# Reading a minibinder's interface with an anti-sigma factor

Let's begin with an arginine. It stood on a helix of our target, an anti-sigma factor from Nocardiaceae, and offered a binder both a charged tip for acidic side chains and a long stem for greasy ones. Beside it ran a hydrophobic patch, bordered by aspartates.

The target: MQADATSEVSLSPSGTTPAVTVTVAARHDQLTILRMLTELVAMRNNCTLDQAADLKLAVDQICTLLISSAAPDTEVSCRYTTVDDTFTITLTAFTVGEWYPEQGSLEWRILSALADSIAIDQQPGASGGATESTVTICTRKLV

The starting minibinder, 65 residues long: MSEFEREIAFIAENIDEVEELGEREDVAFMLRTIARAKFDPTEEQARRFRELARRFRERRRRRRQ

Predicted starting complex, target first:
């Protein structure tokens, strides 16, 4: 599973380990599901206990922000993938306004310490008014 | 407020200086521990955090004198 098949990879994503995806209502009472699933899936994908705990915290913080800014009656989608030795969490929500922490803030510094990388992408939503926000959290698994 | 919670608050309030004066790996550990304080840090994590906070106070004091 974690063999480096990237050399064949221009074709590999469709032939690799199935992704796990969960979708919940964009409501704060759903955070427990996302936290617990994140920790479980990270552990099953050979992250260390410390890495899984850090990813749980990162997902909790990011989803709290996404949900607070979510357009009404929308959902948060969380997708877990592993490619090579990198475990990736992709969060998608439809947000209104600016939701992510200011660069240099304590909150941003904490997030940056919890994973190897965190990237934010925002695309205009099809219906207007809301933005499709995607957060990609990556952690390289250690030997 | 416990001693650990006071140390957390102190580091958070001074994070710019902490990042300036601290070793990168120690600062990363402290930031992760601040995040974990919400959910139950271990005794080892709390002890290490307090020691790093003590070292930061010593460095800060020397710099300001």
């Amino acid at each position: 599973m974690q063999a480096d098949a990237t050399s064949e990879v221009s074709l590999s994503p469709s032939g690799t380990t199935p992704a796990v995806t969960v979708t919940v209502a964009a409501r704060h009472d759903q955070l427990t599901i996302l936290r617990m699933l994140t920790e479980l899936v990270a552990m099953r994908n050979n992250c260390t206990l410390d890495q899984a705990a850090d990813l749980k915290l990162a997902v909790d913080q990011i989803c709290t922000l996404l949900i607070s800014s979510a357009a009404p009656d929308t959902e948060v989608s969380c997708r877990y993938t592993t490619v090579d030795d990198t475990f990736t969490i992709t969060l998608t929500a439809f947000t209104v306004g600016e939701w992510y922490p200011e660069q240099g803030s304590l909150e941003w510094r904490i997030l940056s310490a919890l994973a190897d990388s965190i990237a934010i992408d925002q695309q205009p939503g099809a219906s207007g008014g809301a933005t499709e926000s995607t957060v990609t959290i990556c952690t390289r698994k250690l030997v | 407020m416990s001693e650990f919670e006071r140390e957390i608050a102190f580091i958070a309030e001074n994070i710019d200086e902490v990042e300036e004066l601290g070793e990168r790996e120690d600062v990363a550990f402290m930031l992760r521990t601040i995040a974990r304080a919400k959910f139950d840090p271990t005794e080892e994590q709390a002890r290490r955090f307090r020691e790093l906070a003590r070292r930061f106070r010593e460095r800060r004091r020397r710099r300001r004198q």

Every structure here was computed, and every gain or loss was an estimate, never a measurement.

The arginine was the target's Arg109. From the binder's first helix, Asp16 and Glu19 formed salt bridges with it, while Ile15 lay against it and the target's Leu106. From the second helix, Leu31, Ala35 and Phe39 covered hydrophobic surface, and Arg32, Arg36 and Lys38 paired with the target's aspartates. A script chose the swaps, and each step was built on the running best and compared with it.

## 1. Arg63→Tyr

Introducing Arg63→Tyr into the binder sharply decreased its predicted affinity for the target. This arginine sat near the end of the third helix, with no lasting target contact, yet the tyrosine variant could not be placed with confidence. The contacts offered no explanation, and the starting design stayed.

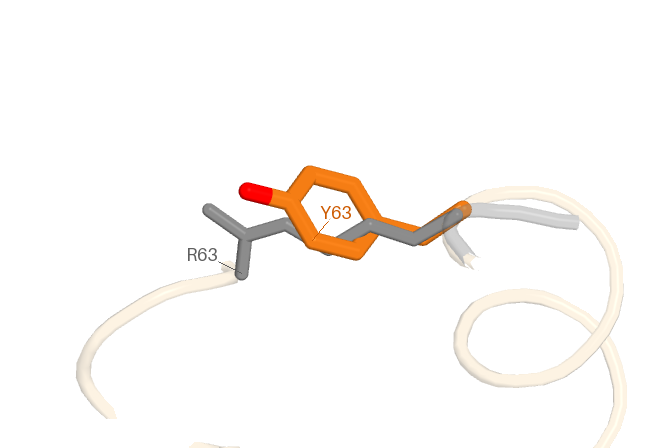
Arg63→Tyr laid onto the earlier pose, with the old side chain gray and the new one orange; target residues, blue in these close-ups, are too distant to appear here. The close-ups each come from a single predicted structure, whose polar contacts are dashed; some don't hold up in repeat predictions, and the text doesn't count them.

## 2. Ala35→Ser

Under Ala35→Ser, predicted binding was far worse. The alanine, on the second helix, had rested against the target's Leu114; with serine, no reliable arrangement emerged. A hydroxyl is a small addition, but burying it against a leucine probably carried a cost. The alanine was kept.

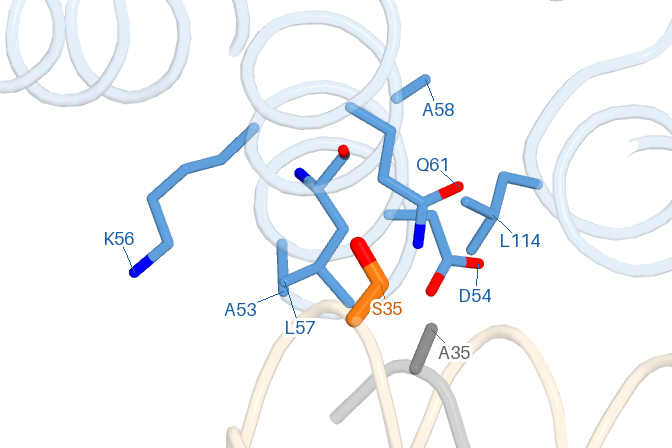
Ala35→Ser laid onto the earlier pose, among target residues including Asp54, Leu57 and Leu114.

## 3. Arg24→Pro

For Arg24→Pro, the computed consequence for complex formation was a gain. Neither side chain held a steady contact with the target, so the reason presumably lay within the binder. The position sat early in the second helix, where proline's restricted backbone may have helped set the fold. This became the running best.

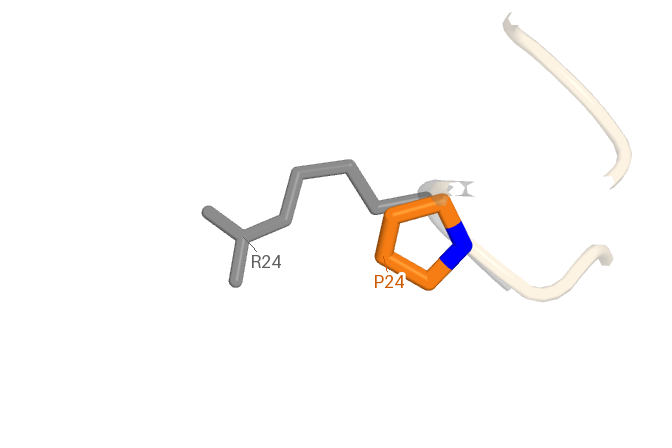
Arg24→Pro, with no target residue near enough to draw.

## 4. Glu19→Asp + Ala28→Thr + Arg32→Gly

Introducing Glu19→Asp + Ala28→Thr + Arg32→Gly greatly lowered the expected affinity. Glu19 had paired with the target's Arg109, and Ala28 had grazed its Ala113. Arg32 had bridged to the target's Asp54 while lying along Ala113 and Leu114. The variant had no dependable pose and was dropped. Shorter reach, crowding or a helix loosened by glycine could each have contributed.

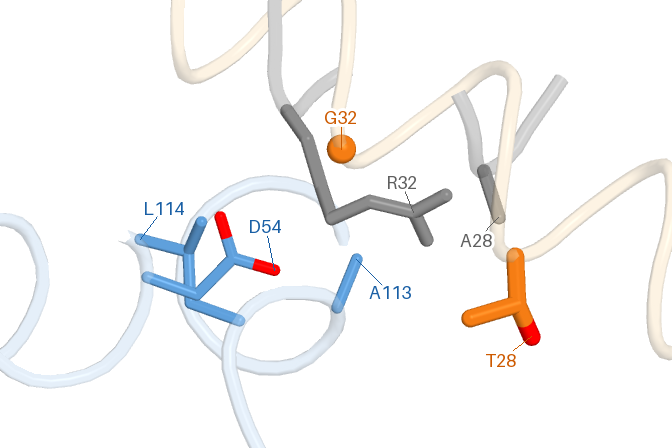
Arg32→Gly + Ala28→Thr beside the target's Asp54, Ala113 and Leu114.

## 5. Leu31→Thr + Ile34→Tyr + Ala35→Ile

With Leu31→Thr + Ile34→Tyr + Ala35→Ile, modelled binding was much poorer. These second-helix positions had covered the target's Arg109, Ile110, Ala113 and Leu114. Now the binder sat differently: Thr31 only brushed the target, Tyr34 met its Leu106, Glu107 and Ile110, and Ile35 lay over a patch including its Gln61, Thr64 and Leu65. The reshaped face apparently no longer fitted the original site, and it was discarded.

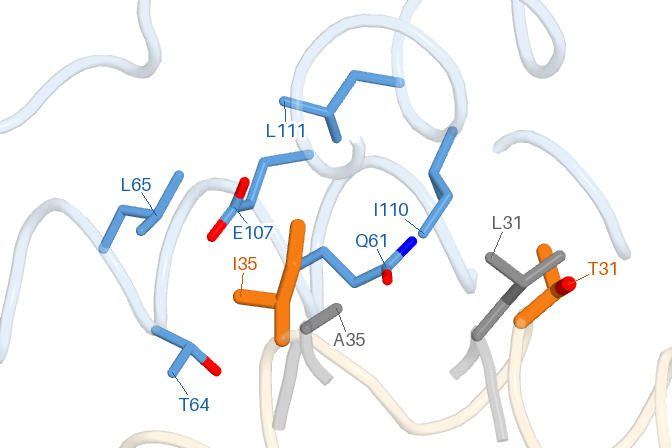
Ala35→Ile + Leu31→Thr, with the old binder laid onto the new pose, near target residues including Gln61, Leu65 and Ile110.

## 6. Ile15→Val + Lys38→Leu + Leu52→Ala

The predicted consequence of Ile15→Val + Lys38→Leu + Leu52→Ala was a large loss. Ile15 had leaned on the target's Leu106 and Arg109, and Lys38 had paired with its Asp60. Leu52, in the third helix, had no regular target partner but may have supported the fold. The variant found no convincing placement and was set aside, with no single swap identifiable as the cause.

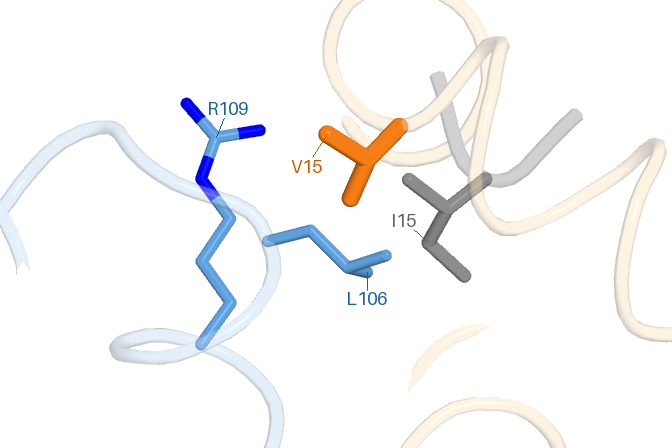
Ile15→Val next to the target's Leu106 and Arg109.

## 7. Ile15→Phe + Glu20→Ser + Lys38→Ile

Putting Ile15→Phe + Glu20→Ser + Lys38→Ile into the binder steeply reduced its computed affinity. The pose became uncertain, and the swaps were dropped. Glu20 had made no stable target contact, so the likelier causes were a bulky ring beside the target's Leu106 and Arg109, or the missing positive charge opposite its Asp60.

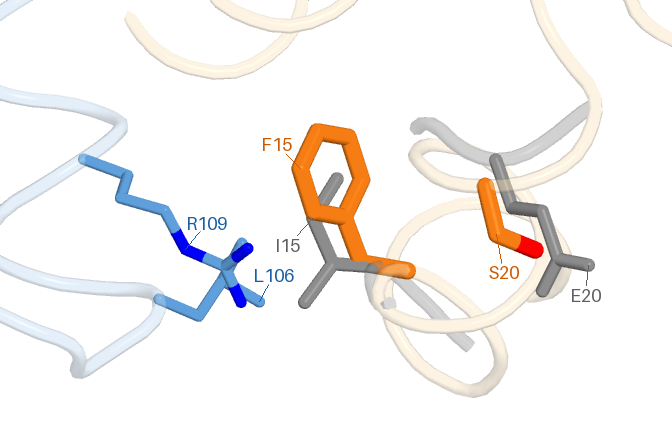
Ile15→Phe + Glu20→Ser, shown with the target's Leu106 and Arg109.

## 8. Ile34→Val

Under Ile34→Val, binding was predicted to be far worse. Notice how little changed: valine is just one carbon smaller, and from the second helix it still touched the target's Ile110. The contact alone did not explain so large a drop, though isoleucine may have filled the space more snugly. Isoleucine stayed.

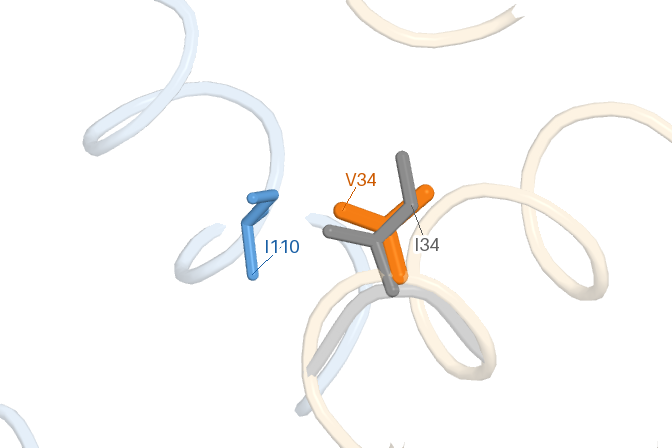
Ile34→Val opposite the target's Ile110.

## 9. Ile34→Gly

Ile34→Gly brought a heavy loss in modelled complex formation. The side chain that had met the target's Ile110 was gone altogether, and no trustworthy pose remained. Glycine also tends to destabilize helices, but together with valine it suggested that this position needed hydrophobic bulk. The running best was unchanged.

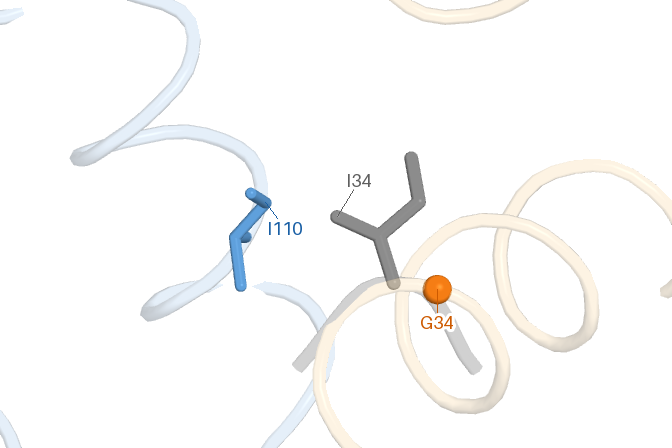
Ile34→Gly opposite the target's Ile110.

## 10. Leu31→Phe

Introducing Leu31→Phe cut the predicted affinity severely. Leucine had nestled among the target's Arg109, Ile110 and Ala113, whereas the phenylalanine variant had no well-defined position. Both side chains are hydrophobic, so shape was the probable issue: a rigid ring may not fit where a branched chain did. Leucine was retained.

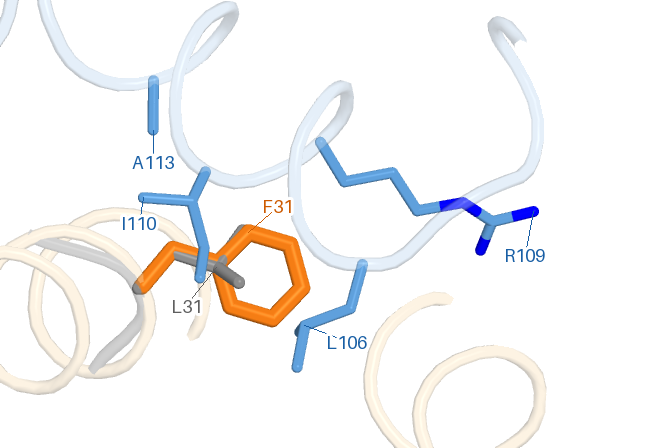
Leu31→Phe among the target's Leu106, Arg109, Ile110 and Ala113.

## 11. Ile8→Val

With Ile8→Val, expected binding was worse. Neither residue at this first-helix position engaged the target consistently, so the interface gave no direct answer. Perhaps the smaller side chain loosened the binder's own packing. The swap was not kept.

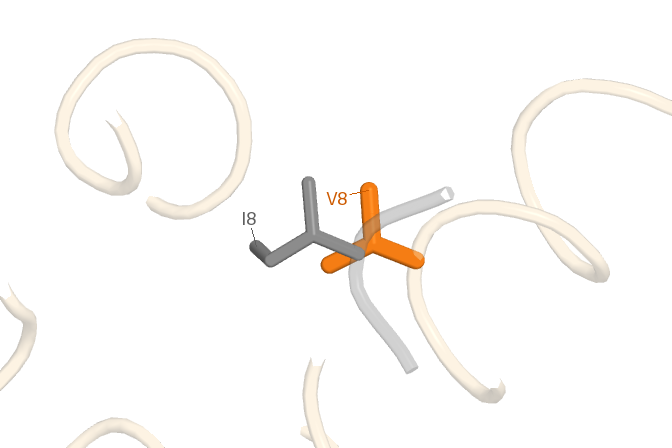
Ile8→Val, with no target residue within drawing distance.

## 12. Lys38→Arg

For Lys38→Arg, the computed effect on complex formation was a loss. Lysine, late in the second helix, had formed a salt bridge with the target's Asp60. Arginine carried the same charge but made no persistent target contact, which suggested that reach and geometry mattered too. Lysine stayed.

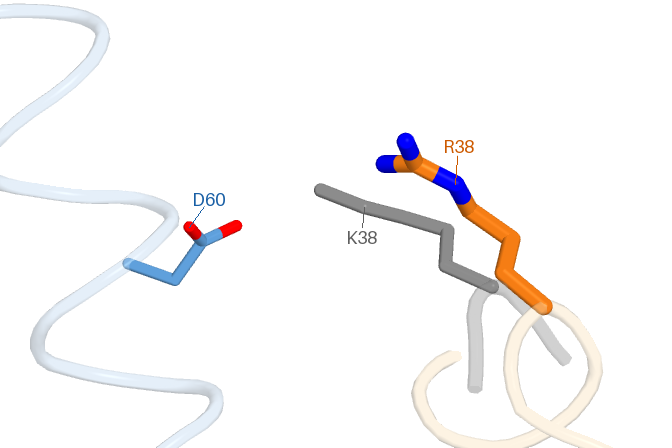
Lys38→Arg and the target's Asp60.

## 13. Ile15→Glu + Ala35→Asp + Lys38→Tyr

Bringing in Ile15→Glu + Ala35→Asp + Lys38→Tyr greatly weakened the modelled affinity. Acids replaced the nonpolar residues that had met the target's Leu106 and Leu114, and its Asp60 lost a charged partner. Any of these could have hurt, since burying a charge is costly and tyrosine cannot supply that salt bridge. No credible pose emerged, and the running best stood.

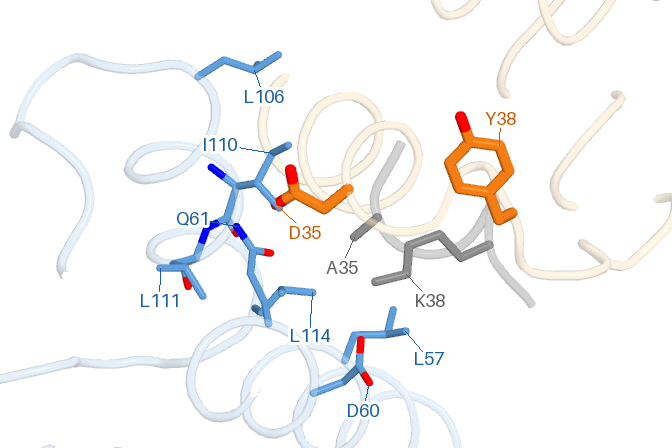
Ala35→Asp + Lys38→Tyr laid onto the earlier pose, near target residues including Leu57, Asp60, Ile110 and Leu114.

## 14. Ile15→Leu + Leu31→Lys + Ile34→Val

Under Ile15→Leu + Leu31→Lys + Ile34→Val, predicted binding was much weaker. Leu15 and Val34 kept their predecessors' partners, while Lys31 met the target's Ile110 and Ala113 but no longer Arg109. Elsewhere, the binder's Glu19 stopped lying against that arginine, and Lys38 lost its bridge to the target's Asp60. Ile34→Val had been costly alone, so we could not convict the other swaps. None was kept.

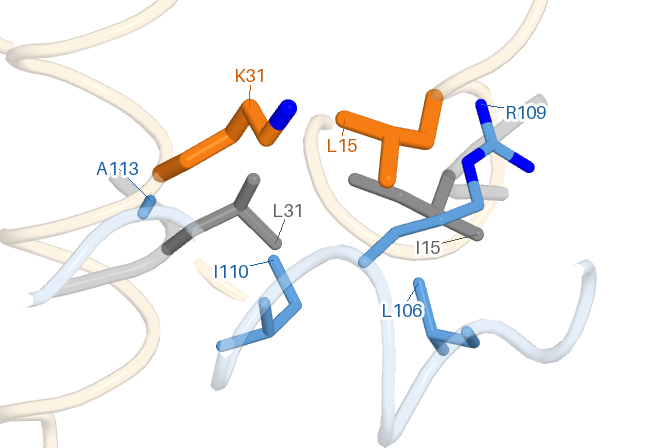
Leu31→Lys + Ile15→Leu against the target's Leu106, Arg109, Ile110 and Ala113.

## 15. Gln45→Glu

The result of Gln45→Glu was a large loss in expected complex formation. This third-helix position had no settled target contact before or after. Even so, the binder's Ala35 parted from the target's Leu114, and its Phe39 gained contact with the target's Asp60. The new charge may have shifted the helices indirectly, but the cause remained unclear. Glutamine stayed.

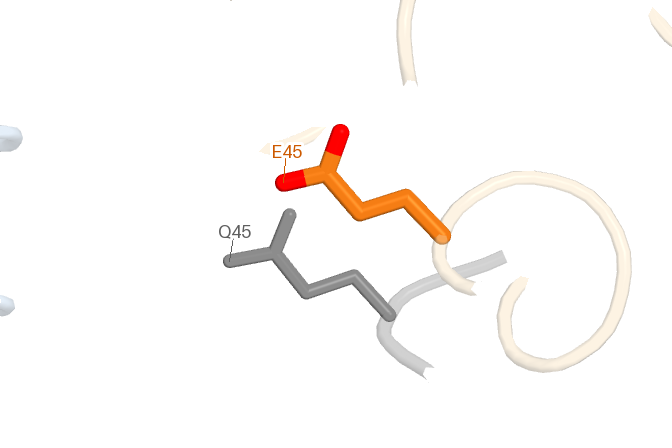
Gln45→Glu, too far from the target for any of its residues to appear.

## 16. Ala12→Met + Ile15→Leu + Arg36→His

Introducing Ala12→Met + Ile15→Leu + Arg36→His strongly decreased the computed affinity. Met12 pressed on the target's Leu106, which alanine had only skimmed, and Leu15 kept the old contacts. His36 stayed on the target's Leu57 and reached its Ala53, but offered its Asp54 a hydrogen bond in place of a salt bridge. Meanwhile, the binder's Glu19 and Leu31 lost packing against the target's Arg109, and Leu31 also left Ile110. The new contacts apparently did not repay those losses, and the variant was dropped.

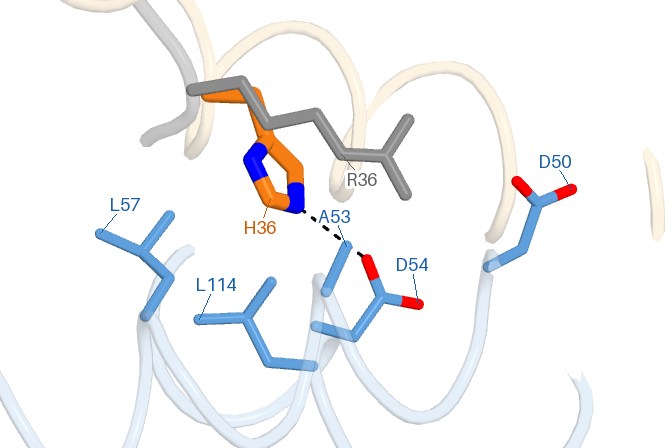
Arg36→His with the target's Asp50, Ala53, Asp54, Leu57 and Leu114.

## 17. Ala12→Ser + Ala28→Ser + Pro41→Val

Under Ala12→Ser + Ala28→Ser + Pro41→Val, predicted binding was far better. Like the alanines before them, Ser12 merely grazed the target's Leu106 and Ser28 its Ala113. Position 41, in a binder loop, still had no steady target partner. The contacts therefore did not explain the gain. Serines may have suited the wet rim of the interface, or valine may have relaxed the loop. All three swaps joined Pro24 in the new running best.

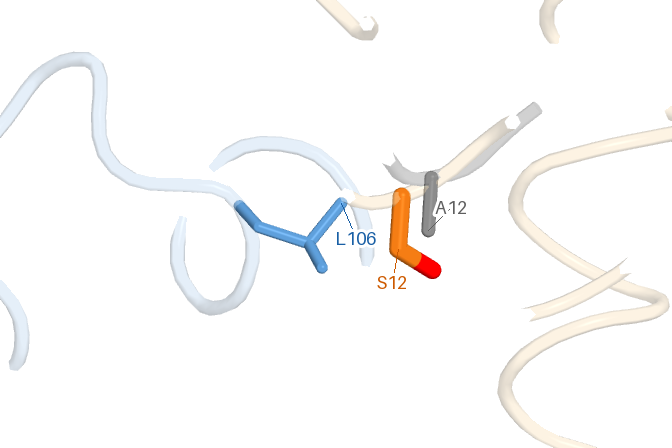
Ala12→Ser beside the target's Leu106.

## 18. Asp16→Ser + Glu19→Gln + Arg36→Glu

For Asp16→Ser + Glu19→Gln + Arg36→Glu, the modelled consequence was a loss. The salt bridges to the target's Arg109 became hydrogen bonds. Glu36 still lay on the target's Leu57 but no longer paired with Asp54, which it would tend to repel. The binder's Arg32 and Ala35 also came away from the target's Leu114. Poorer charge matching was a plausible cause, and the running best held.

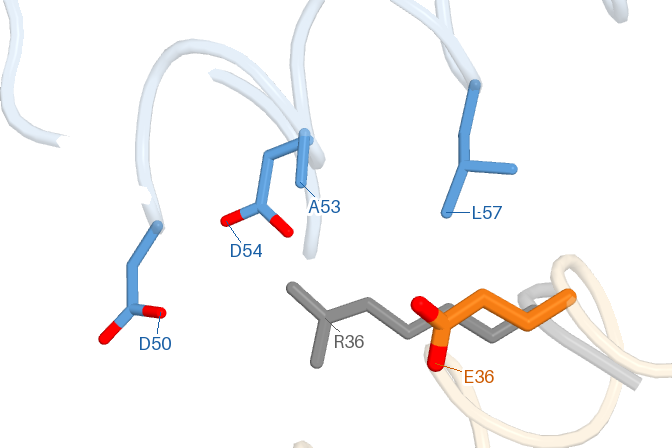
Arg36→Glu near the target's Asp50, Ala53, Asp54 and Leu57.

## 19. Asp16→Glu + Ala35→Gly + Lys38→Leu

Introducing Asp16→Glu + Ala35→Gly + Lys38→Leu sharply lowered the expected affinity. Glu16 kept the charge but hardly reached the target's Arg109. Where alanine had sat against the target's Leu57 and Leu114, glycine only brushed Leu57 and Ile110. Leu38 gave up the bridge to the target's Asp60. Each swap thinned a contact, so the cost may have been shared, and none was carried forward.

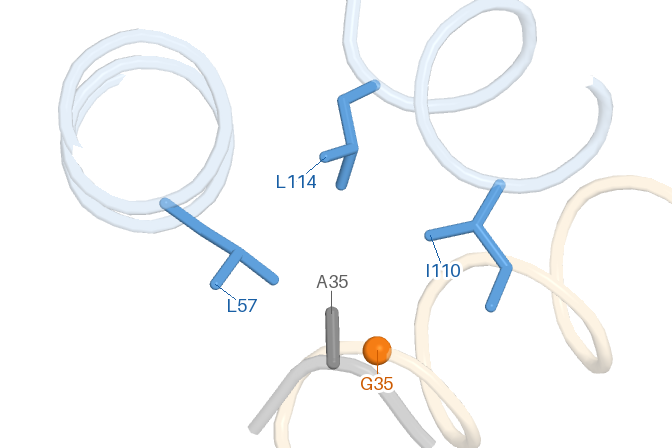
Ala35→Gly among the target's Leu57, Ile110 and Leu114.

## The design and its target

The overall best came from step 17. It carried Ala12→Ser + Arg24→Pro + Ala28→Ser + Pro41→Val and was predicted to bind far better than the starting design.

Its sequence: MSEFEREIAFISENIDEVEELGEPEDVSFMLRTIARAKFDVTEEQARRFRELARRFRERRRRRRQ

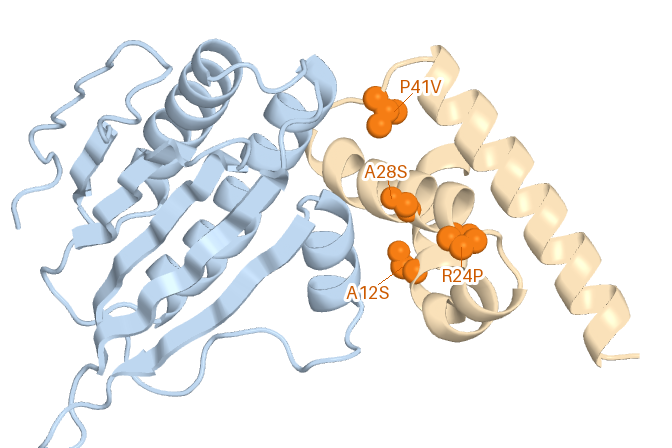
The whole final complex, with the target pale blue, the binder pale orange and the side chains that differ from the start as orange spheres.

So what did this target want? In the final, confidently modelled interface, the binder's first helix held the target's Arg109 with the acids Asp16 and Glu19, while Ile15 lay against that arginine and the target's Leu106. The predictions favored keeping this arrangement, although these positions were only ever changed alongside others.

On the second helix, they favored closely sized nonpolar side chains: Leu31 against the target's Arg109, Ile110 and Ala113, Ile34 against its Ile110, and little Ala35 against its Leu57 and Leu114. Around that center, the binder's Arg32 lay along the target's Ala113 and Leu114, and Phe39, never varied, met the target's Arg35 and Leu57. Positive charges completed the fit, with Arg36 facing the target's Asp54 and Lys38, preferred over arginine, facing its Asp60.

The predictions argued against a ring at binder position 31, a smaller residue at 34, a polar one at 35, and combinations that gave up the salt bridges. Both gains came from the rim or beyond it, though other swaps away from the interface were costly. What they favored was preserving the hydrophobic center and its charged border, and exploring the surrounding scaffold with care.